Engineer: The site on this UrcA family protein is mostly helical, with hydrophobic side chains lying among charged ones. A binder has to cover the former without stranding the latter away from water. Ours is a nanobody, numbered sequentially rather than by an antibody scheme.

Target: MKFAAALTVAALHLHANAGAREQPATDAEREQAGDTYIGCQIEKARRLDDGLSDAMTIGRAIAASCRTEMENLARVLAKGEKRDRVRLLVIDRLASHAAQDASVVVLLERKRRTDPGMRQ

Starting nanobody: QVQLVESGGGLVQPGGSLRLSCAASGFTEYIKNVAWFRQAPGKEREGVSWLRTDDGTTTYVDSVKDRFTISRHNANNTVYLQMNMLKPEDTAIYYCAASALEGKFKEELFYQYWGQGTQVTVSS

Folding the sequences together gives this model.
């Protein structure tokens, strides 16, 4: 087993009551996973948006293209969770919103292209 | 990268008011949910108030409804929690949190970005 001493509070935690359970994600781990997921969505929005398709159509394509990043985010958010059902719930909730998440990114990226003053 | 910094905590008498601020920086335009959570001594952290950035919808836990108001000021990327009619039970560390996920997520494990917290103490 690897101690993620720089990434977890568990190195100090002399309070692991549930045996071999993973430690919760650190703030840095959650932030990095979030940035990676939204970064994928932004990159794909820029590459896939033809300016003609509706945002949800593009959003579905982005969701498919960023599935690995979404699943990694779900894993990180649920890291250290005792119950497999809760971990699966997190994955299910992110997956069920993935296309909608991405369609909002498409619309925000369209706005940035048409309003240079808002890019800052 | 999104960074959140809370301020405005302090000591206040019962019945008093405080306004908490959460200043956000970085890639804030992709934030879809902002929330306040709190953790009282010896208790688990709990959600207090939530705001959807796309349509401005706000929600509150029942115990603070009609006393607390979450709001957002887009020009300075700051979210506020106005707390009125404060009670000793409101004593806690208050955290600002943000999520880049579209759904209406109230549970803290859907929030990627967290501030360091600000102490609110309500006592005589």
């Amino acid at each position: 087993m690897k101690f993620a001493a720089a990434l977890t509070v568990a190195a100090l935690h002399l309070h692991a009551n549930a045996g071999a359970r993973e430690q919760p994600a650190t703030d840095a781990e959650r932030e990095q996973a979030g940035d990676t997921y939204i970064g994928c969505q932004i990159e794909k929005a820029r590459r896939l948006d033809d300016g003609l398709s509706d945002a949800m159509t593009i959003g579905r394509a982005i969701a498919a293209s960023c599935r690995t990043e979404m699943e990694n985010l779900a894993r990180v958010l649920a890291k250290g969770e005792k119950r497999d059902r809760v971990r699966l719930l997190v994955i299910d909730r992110l997956a069920s919103h993935a296309a909608q998440d991405a369609s909002v990114v498409v619309l925000l990226e369209r706005k940035r292209r048409t309003d240079p003053g808002m890019r800052q | 990268q999104v960074q959140l910094v809370e301020s405005g905590g302090g000591l206040v008498q019962p019945g008093g008011s405080l306004r908490l601020s959460c200043a956000a920086s970085g890639f804030t335009e992709y934030i879809k949910n902002v929330a306040w959570f709190r953790q009282a001594p010896g208790k688990e952290r709990e959600g207090v108030s939530w705001l959807r950035t796309d349509d401005g919808t706000t929600t509150y836990v029942d115990s603070v409804k009609d006393r607390f108001t979450i709001s957002r000021h887009n020009a300075n990327n700051t979210v506020y929690l106005q707390m009125n009619m404060l009670k000793p039970e409101d004593t806690a560390i208050y955290y600002c949190a943000a999520s880049a996920l579209e759904g209406k997520f109230k549970e803290e494990l859907f929030y990627q970005y967290w501030g360091q917290g600000t102490q609110v103490t309500v006592s005589s």

Analyst: Every structure and effect here comes from a model's assessment of the interface, not from measurement. Initially, the binder's CDR1 places Y30 against target I38, I42, V105 and L108, while CDR3 supplies most other contacts.

Engineer: What happens with E29→D in CDR1 and E107→G in CDR3?

Analyst: Predicted affinity falls sharply, and the mutant has no reliable placement. Binder E29 only grazes target L108 and M118, and binder E107 has no stable partner, so the contacts don't explain the loss.

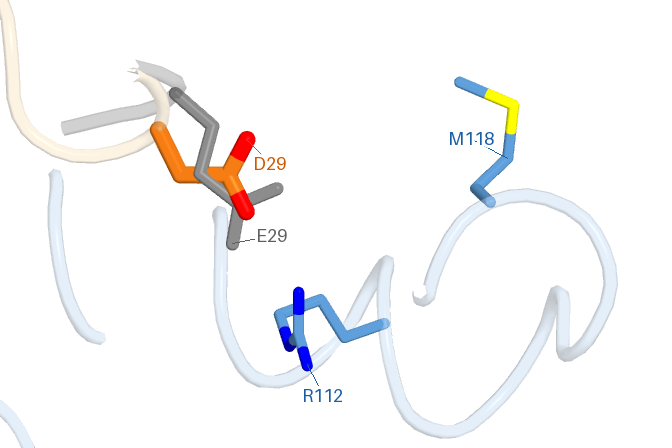
E29→D overlaid on the earlier pose near target R112 and M118, with the old side chain gray, the new orange and target residues blue. In every panel, a dashed line is a polar contact in that particular model; the text follows the consensus of the predictions, so the two can differ.

Engineer: And F27→V in CDR1 with L101→I in CDR3?

Analyst: The pair is expected to reduce affinity. Originally, binder F27 brushes target I42, and binder L101 rests on target Y37 and L94. Branching nearer the backbone may fit poorly, but the mutant's pose is too uncertain to tell.

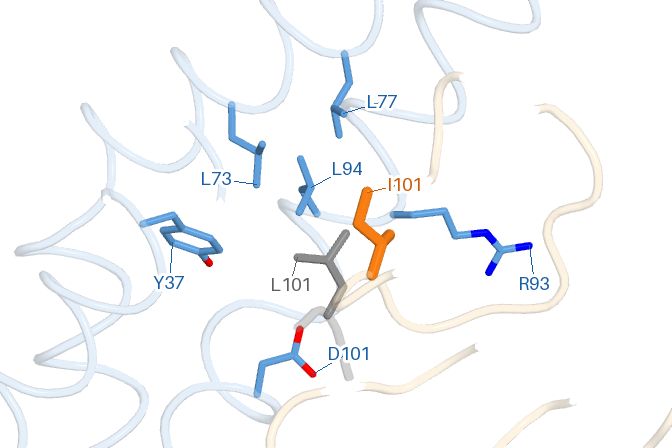
L101→I beside target Y37, L77 and L94.

Engineer: How about L101→K and Q112→H, both in CDR3?

Analyst: Predicted affinity falls steeply, with no dependable pose. Lysine brings a charge where leucine meets target Y37 and L94, plausibly a costly burial. Histidine also replaces a glutamine lying against target G34, so either could be responsible.

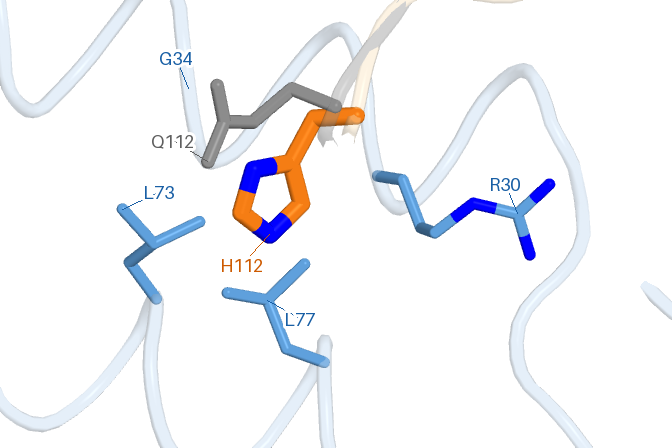
Q112→H overlaid on the earlier pose near target R30, G34, L73 and L77.

Engineer: What if those positions take L101→M and Q112→N?

Analyst: Predicted affinity falls. Methionine stays hydrophobic but is more flexible, and the shorter asparagine might not reach target G34. Without a trustworthy pose, both explanations are guesses.

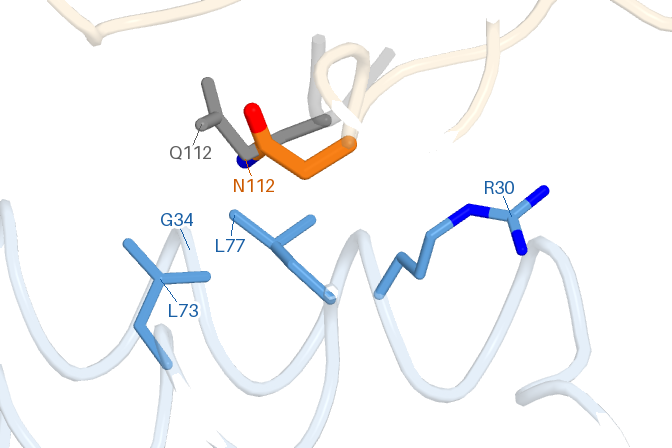
Q112→N near target R30, G34, L73 and L77.

Engineer: What about K104→E and Q112→Y in the same loop?

Analyst: Predicted affinity rises, and this becomes the working design. Binder Y112 keeps the contact with target G34, adds R30, L73 and L77, and forms a backbone hydrogen bond with E31. Glycine's lack of a side chain probably leaves room for the ring to reach the leucines. Binder K104 only skims target R93, and its replacement has no steady partner.

Elsewhere, binder R45 gains a salt bridge to target D27, and binder L109 meets target E81. Binder E102 gains a backbone hydrogen bond to target R93 and escapes the like charge of target D101. Neither mutation can take sole credit.

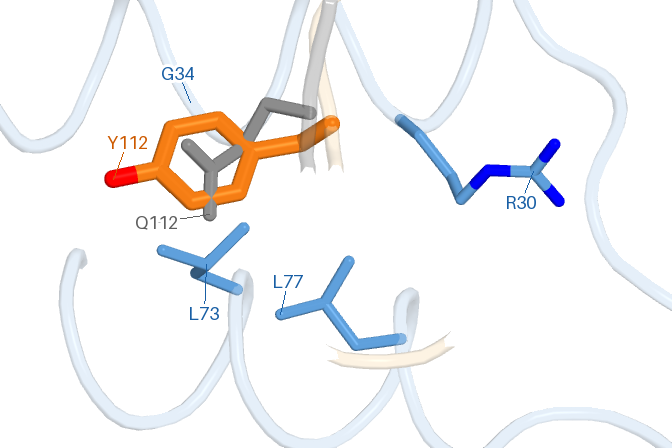
Q112→Y among target R30, G34, L73 and L77.

Engineer: From there, what do L101→D and F110→Y in CDR3 do?

Analyst: They are expected to reduce affinity. The aspartate still touches target L94 but sits near target D101, suggesting repulsion. The tyrosine keeps phenylalanine's contacts with target V90 and R93 but loses L89. Binder Y30 also leaves target I38.

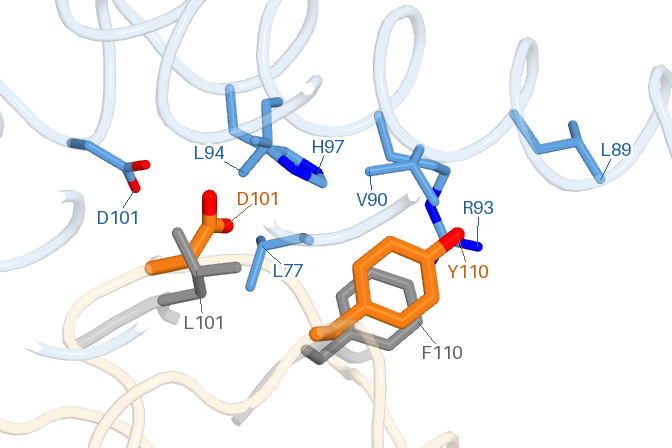
F110→Y and L101→D near target L89, V90, R93, L94 and D101.

Engineer: And F27→K with F110→H?

Analyst: Predicted affinity falls. Histidine retains target V90 but gives up L89 and R93, so a smaller, more polar ring may cover this helix less well. Lysine loses the faint contact that binder F27 makes with target I38.

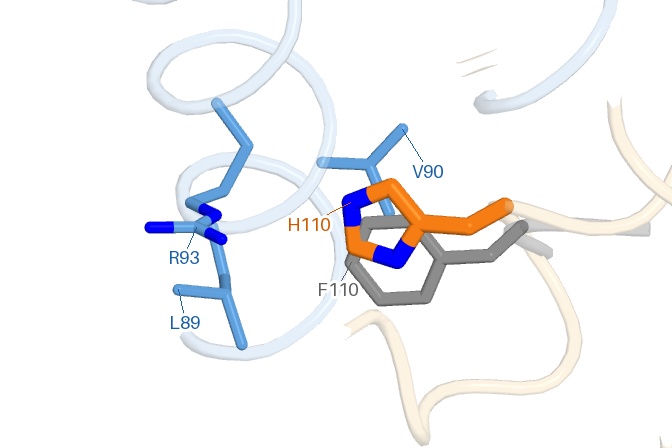
F110→H beside target L89, V90 and R93.

Engineer: What about F110→P and Y113→I, also in CDR3?

Analyst: A large reduction in affinity is expected, and the mutant cannot be placed reliably. It removes both the ring on target L89, V90 and R93 and the tyrosine that lies on target E31 and hydrogen bonds to D35. Proline might also distort the loop.

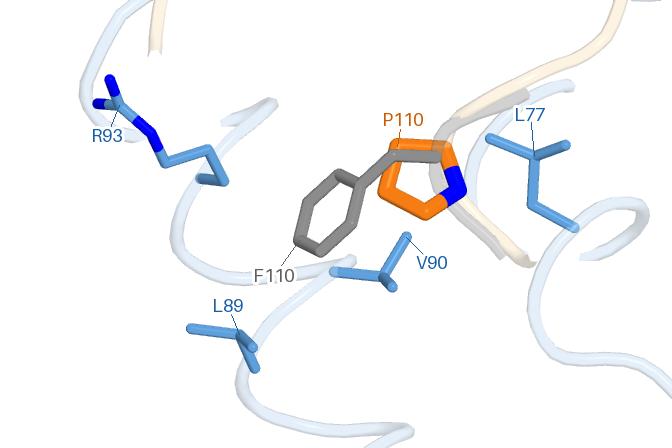
F110→P near target L77, L89, V90 and R93.

Engineer: How do the neighboring mutations L109→E and Y111→F fare?

Analyst: Predicted affinity falls. Binder L109 contacts target L77, E81, V86 and V90. Glutamate keeps V86 and forms a salt bridge with target R83, but approaches the like charge of E81. Even with another new bridge, from binder E107 to target R85, charge pairing apparently doesn't compensate. Either ring at binder position 111 makes only glancing contact.

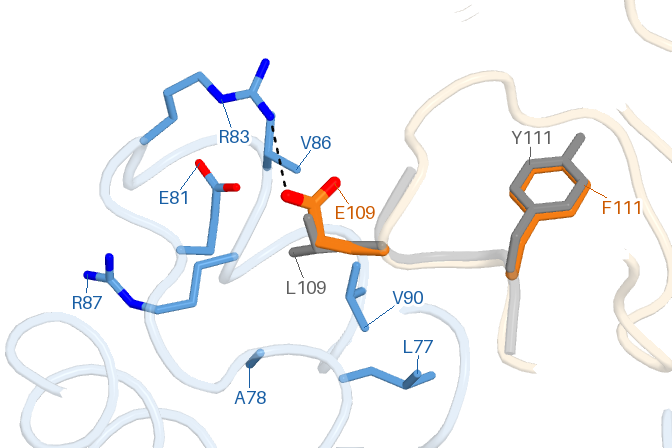
L109→E and Y111→F near target L77, E81, R83, V86 and V90.

Engineer: What follows from E102→P in CDR3 with the reversion Y112→Q?

Analyst: This mutant is expected to reduce affinity. Proline trades a backbone hydrogen bond to target R93 for packing against R93 and H97. Glutamine keeps most of tyrosine's contacts but loses target G34. Binder Y30 also loses target I42 and its hydrogen bond to E109, so the cost may be spread across the interface.

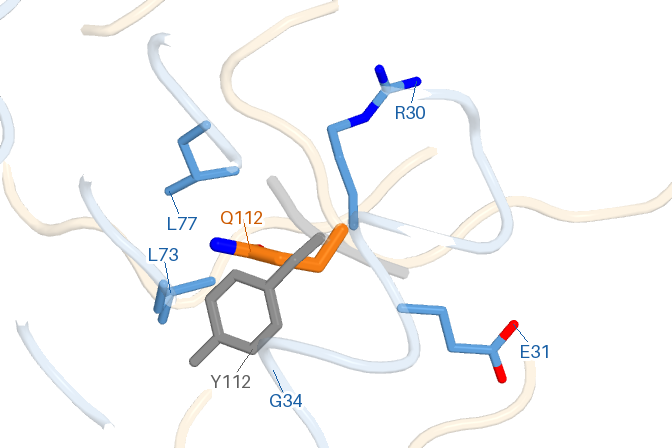
Y112→Q near target R30, E31, G34, L73 and L77.

Engineer: And L101→F with L109→V?

Analyst: Predicted affinity is essentially unchanged, so neither is kept. Phenylalanine adds target L77 and R93 to the existing L94 contact, while valine keeps target E81 and V90 but loses L77 and V86. The gain and loss may cancel.

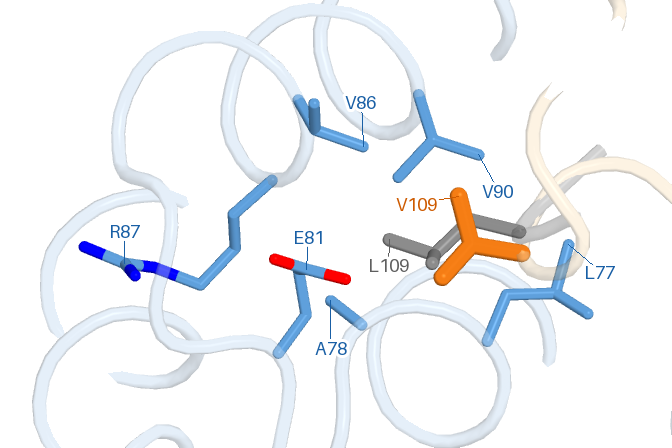
L109→V near target L77, E81, V86 and V90.

Engineer: What about L101→V and Y112→R?

Analyst: Predicted affinity falls sharply, leaving no credible pose. Valine may be too short for target L94, and arginine puts a charge where tyrosine meets target R30, L73 and L77, which could be unfavorable.

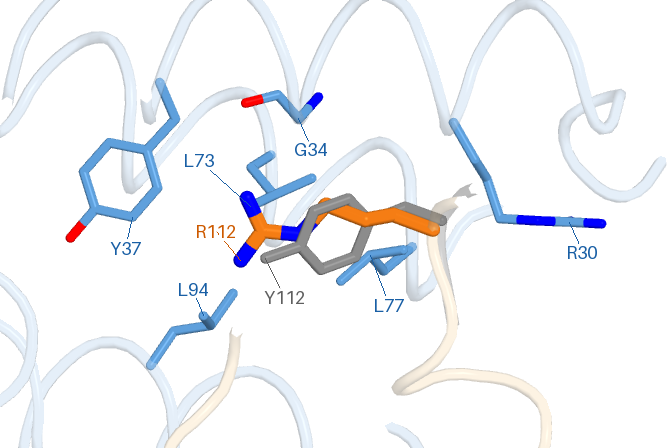
Y112→R near target R30, G34, L73 and L77.

Engineer: How about K32→Q in CDR1 with E102→S?

Analyst: They are expected to enhance affinity, and both join the working design. Binder S102 hydrogen bonds to target D101 through backbone and side chain, replacing glutamate's backbone bond to target R93. A small neutral donor plausibly suits that carboxylate better than another acid. Binder Q32 settles against target V104, which lysine only brushes, and may contribute too. The gain comes despite losing the salt bridge to target D27 and the backbone bond to target E31.

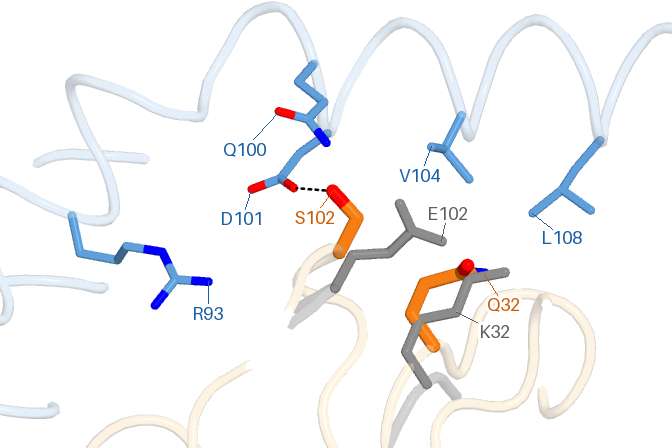
E102→S and K32→Q near target R93, D101 and V104.

Engineer: On that background, what do A100→S and E108→D in CDR3 do?

Analyst: Predicted affinity holds about level, and the working design stays. Serine meets target I38 more fully than alanine does, while neither acid at binder position 108 has a lasting contact.

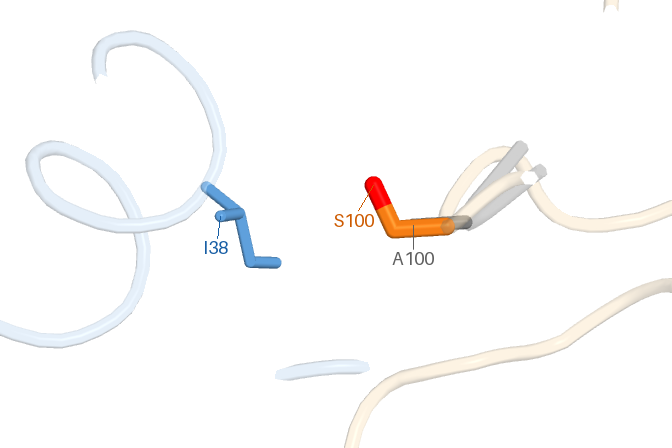
A100→S beside target I38.

Engineer: And L109→F with Y112→H?

Analyst: Predicted affinity falls a long way. Histidine keeps target R30 and G34 but loses L73 and L77. Phenylalanine retains target V90 and exchanges E81 for V86 and L89. Uncovering L73 and L77 is a plausible cause, though the bulkier residue at binder position 109 could also matter.

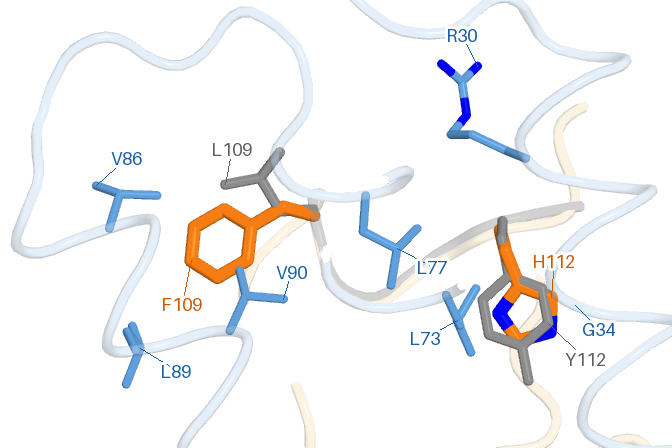
Y112→H and L109→F near target G34, L73, L77, V86, L89 and V90.

Engineer: What happens with Y111→V and Y112→W?

Analyst: They are expected to reduce affinity greatly, and no convincing pose emerges. Tryptophan may be too large for tyrosine's place over target G34. Binder Y111 hardly reaches target R30, but might support the shape of its own loop.

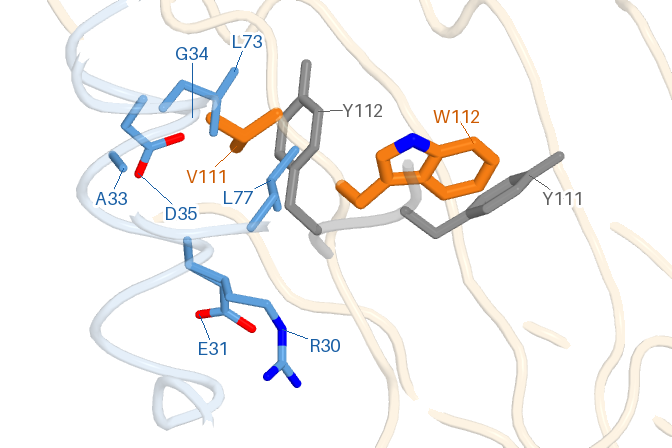
Y112→W and Y111→V overlaid on the earlier pose near target R30, G34, L73 and L77.

Engineer: What about Y30→L in CDR1 with Y113→V?

Analyst: Predicted affinity falls heavily, and the pose shifts. Leucine keeps target L108 but loses I38, I42 and the hydrogen bond to E109. Valine only grazes target E31 and loses both packing and hydrogen bonding with D35. Each tyrosine offers a broad ring and a hydroxyl, which these aliphatic replacements apparently cannot match.

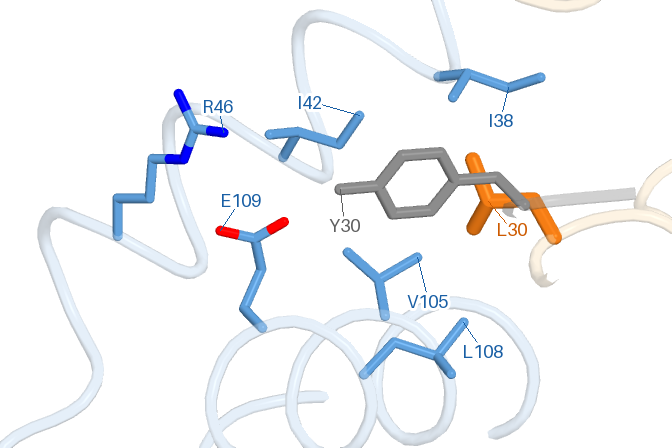
Y30→L near target I38, I42, L108 and E109.

Engineer: And Q32→R with Y112→Q?

Analyst: Predicted affinity falls. Arginine preserves the contact with target V104, but glutamine at binder position 112 keeps only target G34, losing R30, L73 and L77. Binder Y113 also stops packing against target D35. These losses seem to outweigh gains that include a salt bridge from binder E29 to target R112.

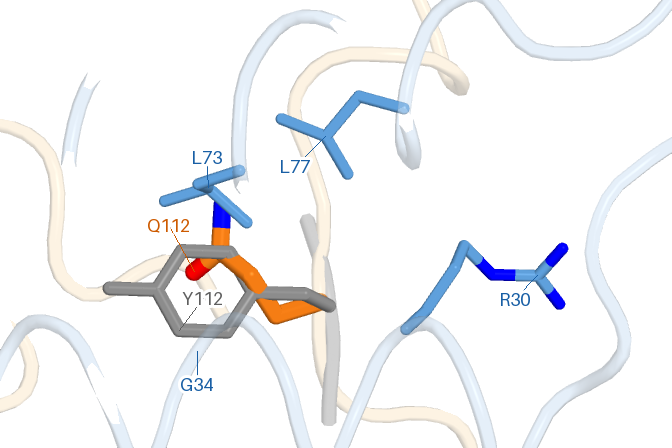
Y112→Q beside target R30, G34, L73 and L77.

Engineer: Which design comes out best overall?

Analyst: The one carrying K32→Q, E102→S, K104→E and Q112→Y. Its predicted affinity is far above the start's, although confidence in the modelled interface is moderate.

Its sequence: QVQLVESGGGLVQPGGSLRLSCAASGFTEYIQNVAWFRQAPGKEREGVSWLRTDDGTTTYVDSVKDRFTISRHNANNTVYLQMNMLKPEDTAIYYCAASALSGEFKEELFYYYWGQGTQVTVSS

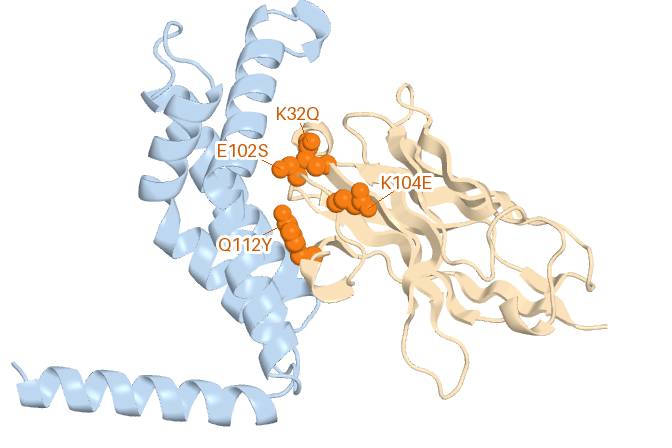
The whole final complex, with the target pale blue, the binder pale orange and side chains that differ from the start as orange spheres.

Engineer: So what does this target want from a binder?

Analyst: The predictions favor aromatic packing with neutral hydrogen bond donors facing the target's acids, though paired mutations make each assignment an inference. Binder Y30 covers target I38, I42 and L108 and bonds to E109. Binder Y112 spans target R30, G34, L73 and L77, and binder Y113 bonds to target D35. Binder F110 lies on target V90, R93 and L94, with binder F105 also against R93. Binder positions 101 and 109 appear to suit hydrophobic side chains such as leucine. Serine at 102 facing target D101 is favored together with glutamine at 32 against target V104.

The predictions disfavor mutants that put charge at binder positions 101 or 109, or replace the rings at 30, 110 and 113. At 112, being aromatic may not be enough, since the mutants carrying histidine or tryptophan fall well behind the tyrosine design.